Notebook: nanobody mutations against a bacterial metal-dependent transcriptional regulator

The target is a metal-dependent transcriptional regulator from bacteria (the chain shown may be one domain of it): MSLRYSGENYLKAILLLHQRQGKVREADIAASLKISRPSVSNMVKKLVKKDYVAVLDNDVCLTERGFEAANRLYGRFSVIQIFLIRFLGIPAETARLDAGAMEHVVSDRTFEALQKFVKRNGGVTADDLISYQALDKR
The starting binder is a nanobody, numbered sequentially along the chain shown: QVQLVETGGGLVQAGGSLRLSCATSGFLIRYAPVGWYRQAPGKERELVASIIGVDLEAYADSVKGRFTISRDNAKNTISLEMNSLKPDDTAVYYCNIVYPYGKEPQNWGQGTQVTVSS

This is the structural model for those sequences.
Amino acid sequence: MSLRYSGENYLKAILLLHQRQGKVREADIAASLKISRPSVSNMVKKLVKKDYVAVLDNDVCLTERGFEAANRLYGRFSVIQIFLIRFLGIPAETARLDAGAMEHVVSDRTFEALQKFVKRNGGVTADDLISYQALDKR
Amino acid sequence: QVQLVETGGGLVQAGGSLRLSCATSGFLIRYAPVGWYRQAPGKERELVASIIGVDLEAYADSVKGRFTISRDNAKNTISLEMNSLKPDDTAVYYCNIVYPYGKEPQNWGQGTQVTVSS
Repeated sequence: MSLRYSGENYLKAILLLHQRQGKVREADIAASLKISRPSVSNMVKKLVKKDYVAVLDNDVCLTERGFEAANRLYGRFSVIQIFLIRFLGIPAETARLDAGAMEHVVSDRTFEALQKFVKRNGGVTADDLISYQALDKR
Repeated sequence: QVQLVETGGGLVQAGGSLRLSCATSGFLIRYAPVGWYRQAPGKERELVASIIGVDLEAYADSVKGRFTISRDNAKNTISLEMNSLKPDDTAVYYCNIVYPYGKEPQNWGQGTQVTVSS
């Protein structure tokens, strides 16, 4: 486990920013995560050293390793959020925040068990996914 | 860079079957939420099938029971088996990552045309 969860938040932010706007500057990351430019600069250097990120013409890009890690986090977020809302009745805003924190710390074994639980208990519909998009708009 | 190449579309009669394939390149798609979208003429692109986490499948009501999504992590491919096709299934089909919030992905393949005749 060479990447801490704070670094994982950077990878997720970079992925979302690239999907939304294409090129990503360190200032964009700082604004997205609500942290200082020096903190972003320090973390980006660490992520480059670990081969999660590359900087090309001031564009902060995910490497293949970084892209896989960020996507893994979003897979986890999706399942955890569904679980909290549908099966525990957690209000949507709380579930979004809690799923965002939990995605970093849940082990693979625990996540797989959670996913199996959701599958056994009715699974997921496309309407569940649409509900997530509506929540994000808020 | 992520590249998405959809194949397997074609012209088929109602009641027929097709299997779509999506090749992704440059990375492994393990654990990523992935899905198939379609866009019919004059309509917005809609999500019709997805895999969340490792193997949790979700389907739009319009294709439930007829379509099956699958993922082969070793080959970096996503597939869509389409059975009992109807004229209303006529659309360009696209694969992509399905993100839990925000807008649709900005990076799309060319898609693959599926045409179902009566």
Structures and outcomes alike are computed: they reflect how good the modelled interface looks, and no experiment stands behind them.

1. Round 1 makes two mutations, R to N at position 30 in CDR1 and L to G at position 56 in CDR2. Once both are adopted, the binder is predicted to bind the target far more loosely, so the starting design stays the best so far. Before the change, the binder's R30 only grazes the target's E68, while its L56 lies against the target's Q115, V118, K119 and V124. The model cannot place the double mutant reliably, so no new contacts can be read. Glycine has no side chain to cover that patch, which probably hurts, but the two mutations are not separated here.

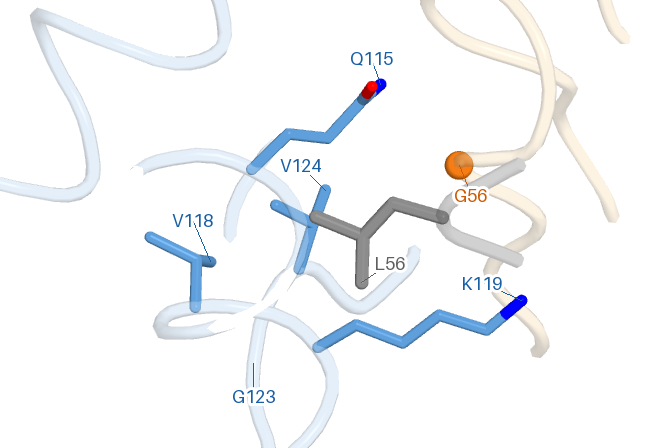
Close-up of L to G at position 56, with the old side chain in gray, the new one in orange and the target's Q115, V118, K119, G123 and V124 in blue. In every panel, a dashed line is a polar contact in that particular model; the discussion ignores those that don't recur across predictions.

2. Round 2 makes one mutation, E to D at position 104 in CDR3. The variant's predicted grip on the target is about the same as before, and the best design so far is kept unchanged. The binder's E104 makes only a marginal contact with the target's Q19, and D104 makes no lasting one. Elsewhere, the binder's I52 loses its contact with V79. Aspartate keeps the negative charge on a slightly shorter side chain, and a residue that does so little at the interface likely has little to lose.

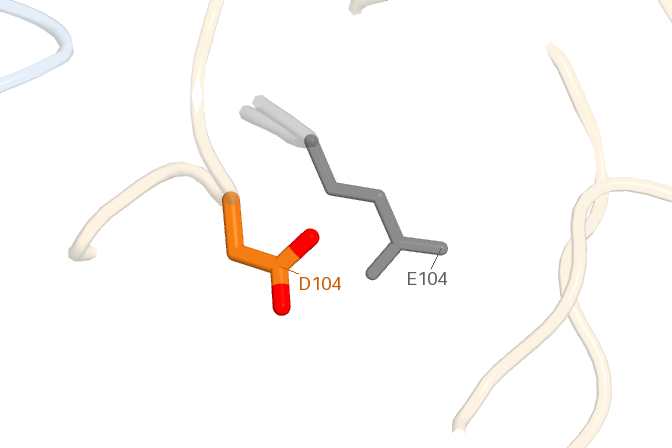
Close-up of E to D at position 104, where no target residue is near enough to be drawn.

3. Round 3 pairs A to Y at position 32 in CDR1 with S to T at position 50 in CDR2. Carrying both, the binder forms a predicted interaction with the target that is far weaker than that of the best design so far, which therefore stands. The binder's A32 sits against the target's N71, and S50 comes only marginally near L129. With the mutations in place the model finds no dependable arrangement. Tyrosine is much larger than alanine, so crowding beside N71 is a plausible cause, though S50 to T changes at the same time.

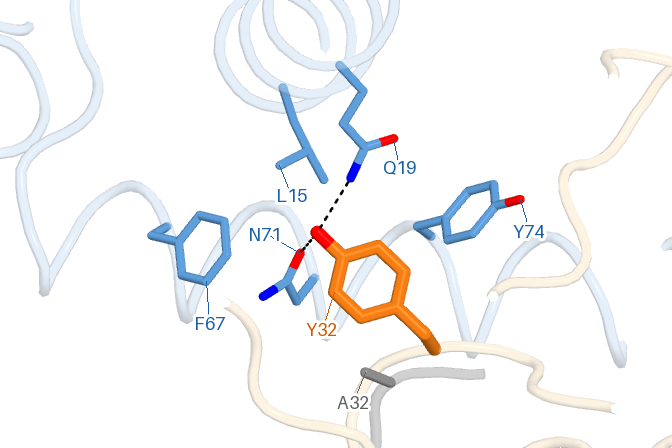
Close-up of A to Y at position 32, with the target's L15, Q19, F67, N71 and Y74.

4. Round 4 makes one mutation, I to T at position 52 in CDR2. Once it is adopted, the binder is predicted to bind the target more loosely, and the best design so far stays. The binder's I52 rests on the target's S78, V79, V124 and L129, a largely greasy patch. T52 holds no steady contact, and the whole pose shifts: R30 gains a salt bridge with E64 and V54 reaches R72, but D55 loses its salt bridge with K119 and L56 leaves V118. Threonine is smaller and more polar than isoleucine, which probably suits this patch less well.

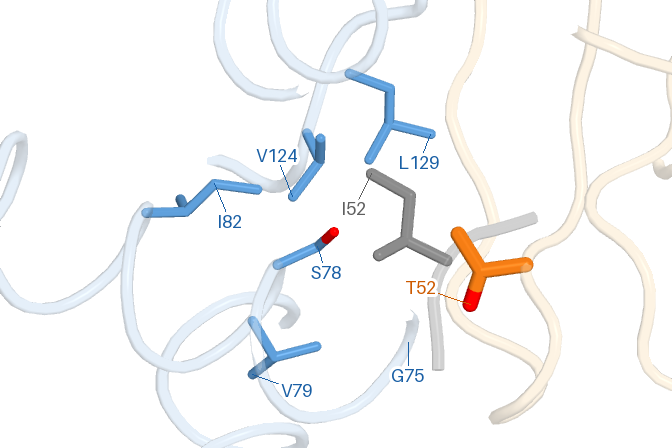
Close-up of I to T at position 52, with the target's G75, S78, V79, I82, V124 and L129.

5. Round 5 combines G to Y at position 53 in CDR2 with Y to M at position 99 in CDR3. The double mutant's predicted grip on the target is looser than before, so neither mutation is carried forward. The binder's Y53 does make fuller contact with the target's G75, F111 and Q115 than G53 did. M99, however, keeps only Q19 from the old set of L15, L16, Q19 and Y74, adding a backbone hydrogen bond to Y74. V54 also loses its backbone hydrogen bond to Q115. Methionine lacks tyrosine's aromatic ring, a likely handicap, but the pair hides each mutation's share.

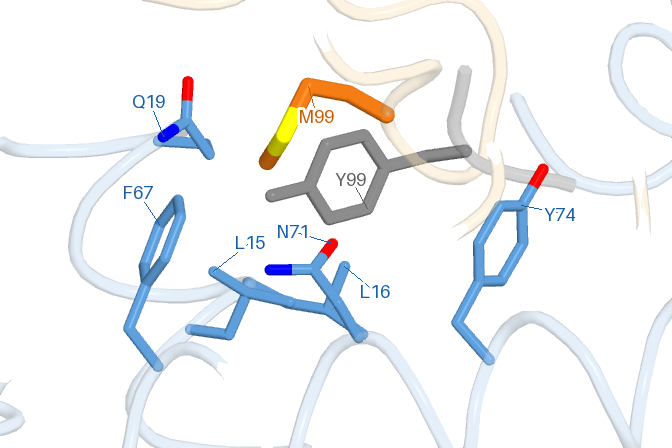
Close-up of Y to M at position 99, with the target's L15, L16, Q19, F67, N71 and Y74.

6. Round 6 makes one mutation, A to L at position 58 in CDR2. Carrying it, the binder forms a predicted interaction with the target that is stronger than that of the best design so far, and L58 is carried forward. The binder's A58 touches only the target's V124; L58 covers V124, T125, A126 and L129. Nearby, L47 moves from L129 to A126 and I130, and G102 exchanges its backbone hydrogen bond to D136 for a backbone-to-backbone one with Q133. The larger, greasy side chain probably helps by covering more of a mostly nonpolar surface.

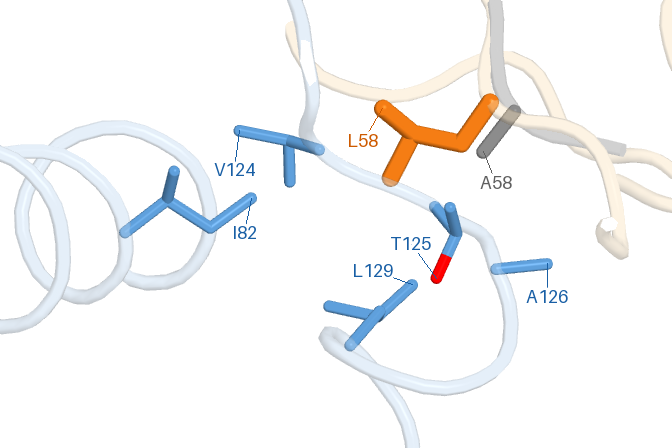
Close-up of A to L at position 58, with the target's I82, V124, T125, A126 and L129.

7. Round 7 joins G to L at position 53 in CDR2 with G to L at position 102 in CDR3. Once both are adopted, the binder is predicted to bind the target far more loosely, and the design with L58 remains the best so far. The binder's L53 settles on the target's G75, F111 and Q115, and L102 rests on L16. In exchange, G102's backbone pairing with Q133 is gone, though Y99 picks up a backbone hydrogen bond there; I52 leaves S78 and V79, and V54 loses its hydrogen bond to Q115. The added bulk may cost more than it brings, but these contacts do not fully explain so large a drop.

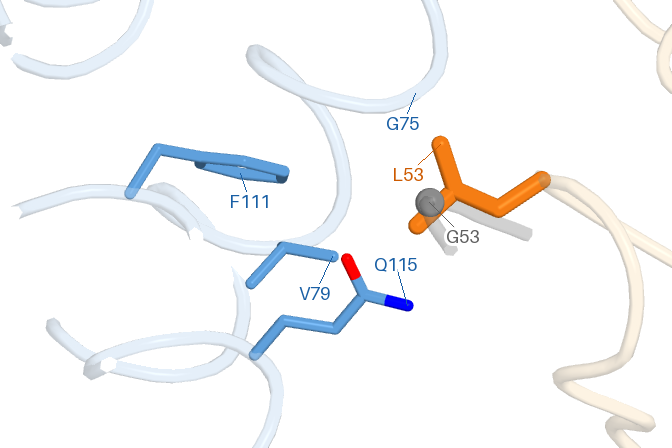
Close-up of G to L at position 53, with the target's G75, V79, F111 and Q115.

8. Round 8 makes one mutation, A to P at position 32 in CDR1. The variant's predicted grip on the target is looser than before, and A32 is kept. The binder's P32 still lies against the target's N71, just as A32 does. V2 even gains F67, L28 gains E68, and D55 gains a backbone hydrogen bond to K119; the only listed loss is I52's contact with S78. The contacts do not explain this result.

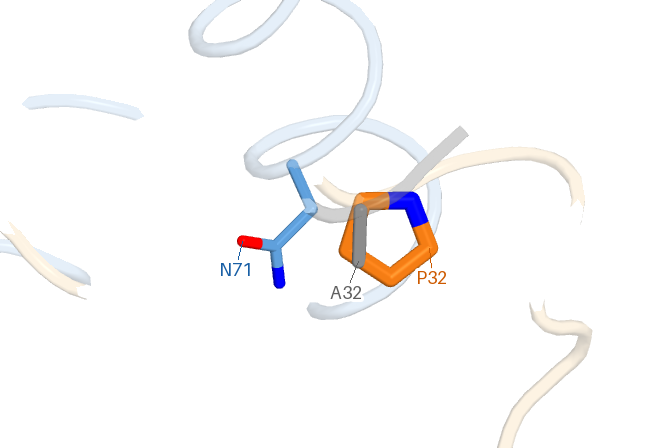
Close-up of A to P at position 32, with the target's N71.

9. Round 9 makes two CDR2 mutations, G to L at position 53 and L to N at position 58. Carrying both, the binder forms a predicted interaction with the target that is far weaker than that of the best design so far, which is retained. The binder's L58 covers the target's V124, T125, A126 and L129, while G53 only brushes its neighbors. The model gives the double mutant no trustworthy placement. Polar asparagine is probably a poor replacement for leucine on this greasy patch, although L53 arrives with it and may share the blame.

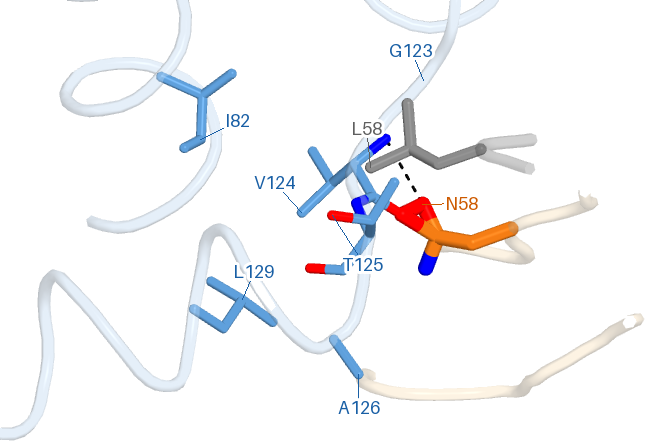
Close-up of L to N at position 58, with the target's I82, G123, V124, T125, A126 and L129.

10. Round 10 pairs A to Q at position 32 in CDR1 with L to N at position 56 in CDR2. Once both are adopted, the binder is predicted to bind the target far more loosely, so the best design so far is unchanged. The binder's A32 touches the target's N71, and L56 covers Q115, V118 and K119. Again the model cannot settle the complex. Asparagine is more polar than leucine and likely covers the patch less well, but the larger Q32 could also be at fault.

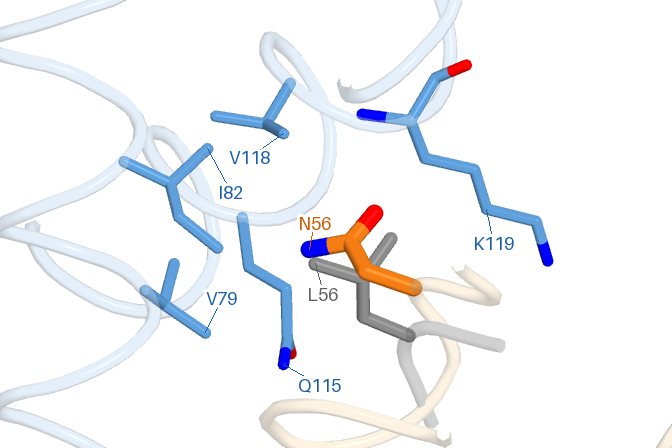
Close-up of L to N at position 56, with the target's V79, I82, Q115, V118 and K119.

11. Round 11 joins P to W at position 33 in CDR1 with D to E at position 55 in CDR2. The double mutant's predicted grip on the target is far looser than before, and both original residues stay. The binder's P33 rests on the target's N71 and Y74, while D55 hydrogen-bonds to Q115 and forms a salt bridge with K119. No reliable pose emerges to show what replaces these contacts. Glutamate keeps the charge of D55, so the much bulkier tryptophan is the likelier problem, but the round does not prove it.

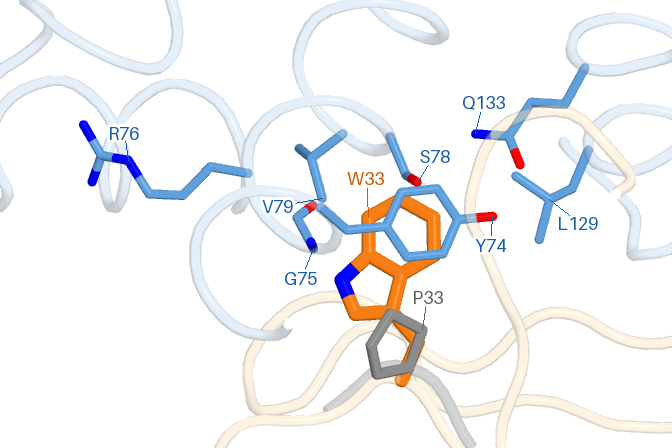
Close-up of P to W at position 33, the variant laid onto the earlier design's pose, with the target's Y74, G75, R76, S78, V79, L129 and Q133.

12. Round 12 combines P to N at position 33 in CDR1 with Y to L at position 101 in CDR3. Carrying both, the binder forms a predicted interaction with the target that is stronger than that of the best design so far, and both are carried forward. The binder's P33 gives up N71 and Y74, and N33 hydrogen-bonds to the target's S78 instead. Y101 had lain on L16 and F77; L101 only skims Q133 and K137. Polar asparagine suits the polar S78, so the gain may come from there, but the pair is never split.

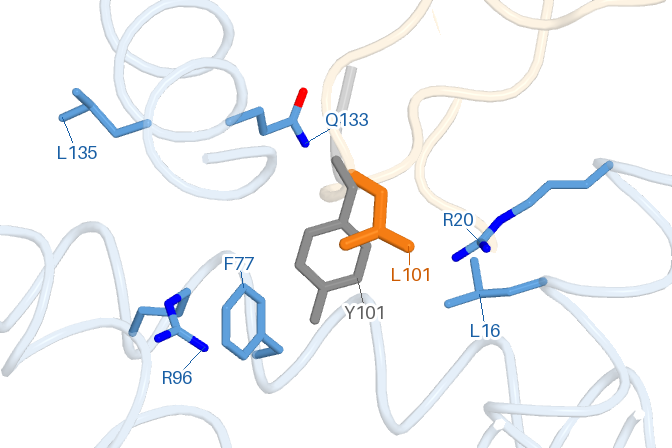
Close-up of Y to L at position 101, with the target's L16, R20, F77, R96, Q133 and L135.

13. Round 13 makes one mutation, Y to I at position 99 in CDR3. Once it is adopted, the binder is predicted to bind the target more loosely, and Y99 stays. Both Y99 and I99 rest on the target's Q19, so the direct contact survives. Farther off, L28 and R30 lose backbone hydrogen bonds to N71, R30 leaves E68, and the binder's D61 comes close to the like-charged D127. Isoleucine is smaller and not aromatic, which may matter here as it may have with methionine.

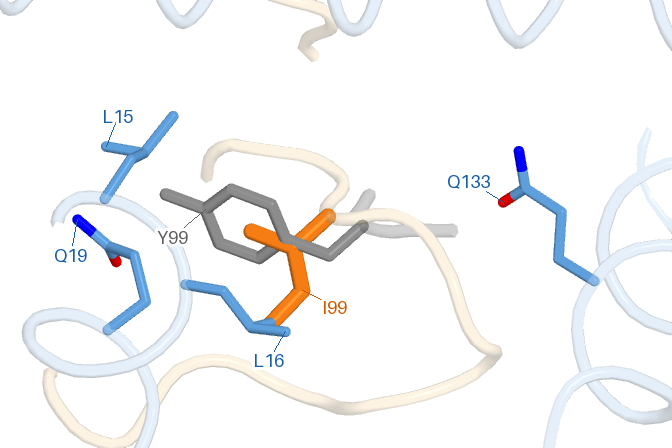
Close-up of Y to I at position 99, with the target's L15, L16, Q19 and Q133.

14. Round 14 makes two CDR2 mutations, L to N at position 56 and Y to E at position 59. The double mutant's predicted grip on the target is far looser than before, and the best design so far stands. The binder's L56 covers the target's Q115, V118 and K119, while Y59 pairs backbone to backbone with A126. The model offers no dependable pose for the variant. Trading a greasy side chain for a polar one, and a neutral one for a charged one, probably suits this region poorly, with the two effects left tangled.

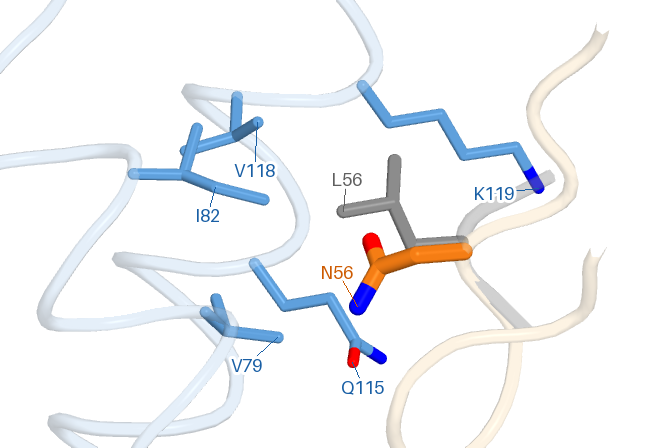
Close-up of L to N at position 56, the variant laid onto the earlier design's pose, with the target's V79, I82, Q115, V118 and K119.

15. Round 15 joins V to L at position 54 in CDR2 with L to Y at position 101 in CDR3, the latter restoring the starting residue. Carrying both, the binder forms a predicted interaction with the target that is stronger than that of the best design so far, and both are carried forward. The binder's L54 keeps the backbone hydrogen bond to Q115 and adds contact with the target's F111 and E112. Y101 hydrogen-bonds to K12 and lies on Y74, F77 and D136, where L101 had little hold. Both new side chains are larger and cover more of the target, a likely source of the gain, though their shares are unknown.

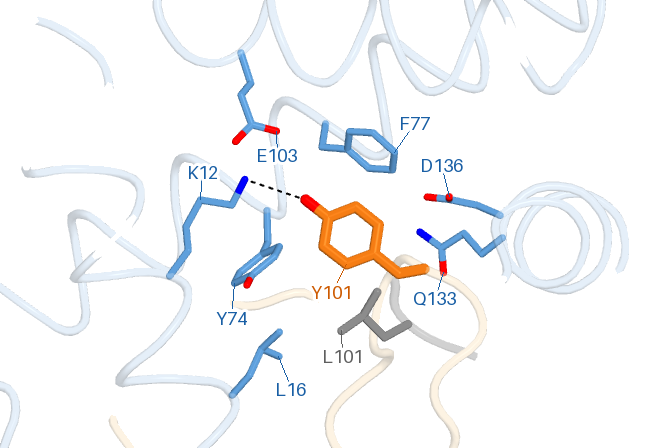
Close-up of L to Y at position 101, with the target's K12, L16, Y74, F77, E103, Q133 and D136.

The design from round 15 is the best overall, with a predicted grip far tighter than the start's. It differs from the start by N33, L54 and L58: QVQLVETGGGLVQAGGSLRLSCATSGFLIRYANVGWYRQAPGKERELVASIIGLDLELYADSVKGRFTISRDNAKNTISLEMNSLKPDDTAVYYCNIVYPYGKEPQNWGQGTQVTVSS

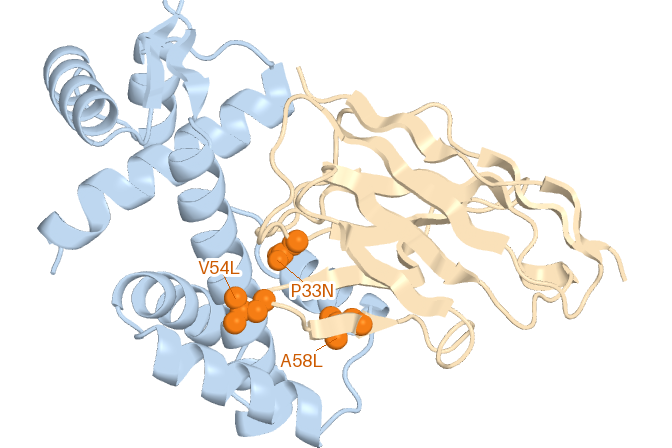
The whole final complex, with the target in pale blue, the binder in pale orange and the side chains that differ from the start as orange spheres.

What this target wants, as far as the predictions go, is a greasy CDR2 framed by a few polar and aromatic contacts. The clearest lessons come from single mutations: position 58 favors leucine over alanine, against V124, T125 and L129, and position 52 favors isoleucine over threonine. Position 56 probably needs its leucine too, since glycine and asparagine both fare badly, though always beside another mutation. L54 looks useful over F111 and E112, and D55, which pairs with K119, is best left alone.

In CDR1, the predictions favor a small alanine at position 32: proline alone is worse, and tyrosine and glutamine fail in company. Asparagine at 33 looks promising through S78, while tryptophan there is suspect. In CDR3, tyrosine at 99 is favored over isoleucine, and probably over methionine. Position 101 is unsettled, because leucine and tyrosine each arrive in an improved pair, but tyrosine makes the richer contacts. Bulk at glycines 53 and 102 is best avoided, with the caution that neither is tested alone. Position 104 tolerates aspartate and seems to matter little.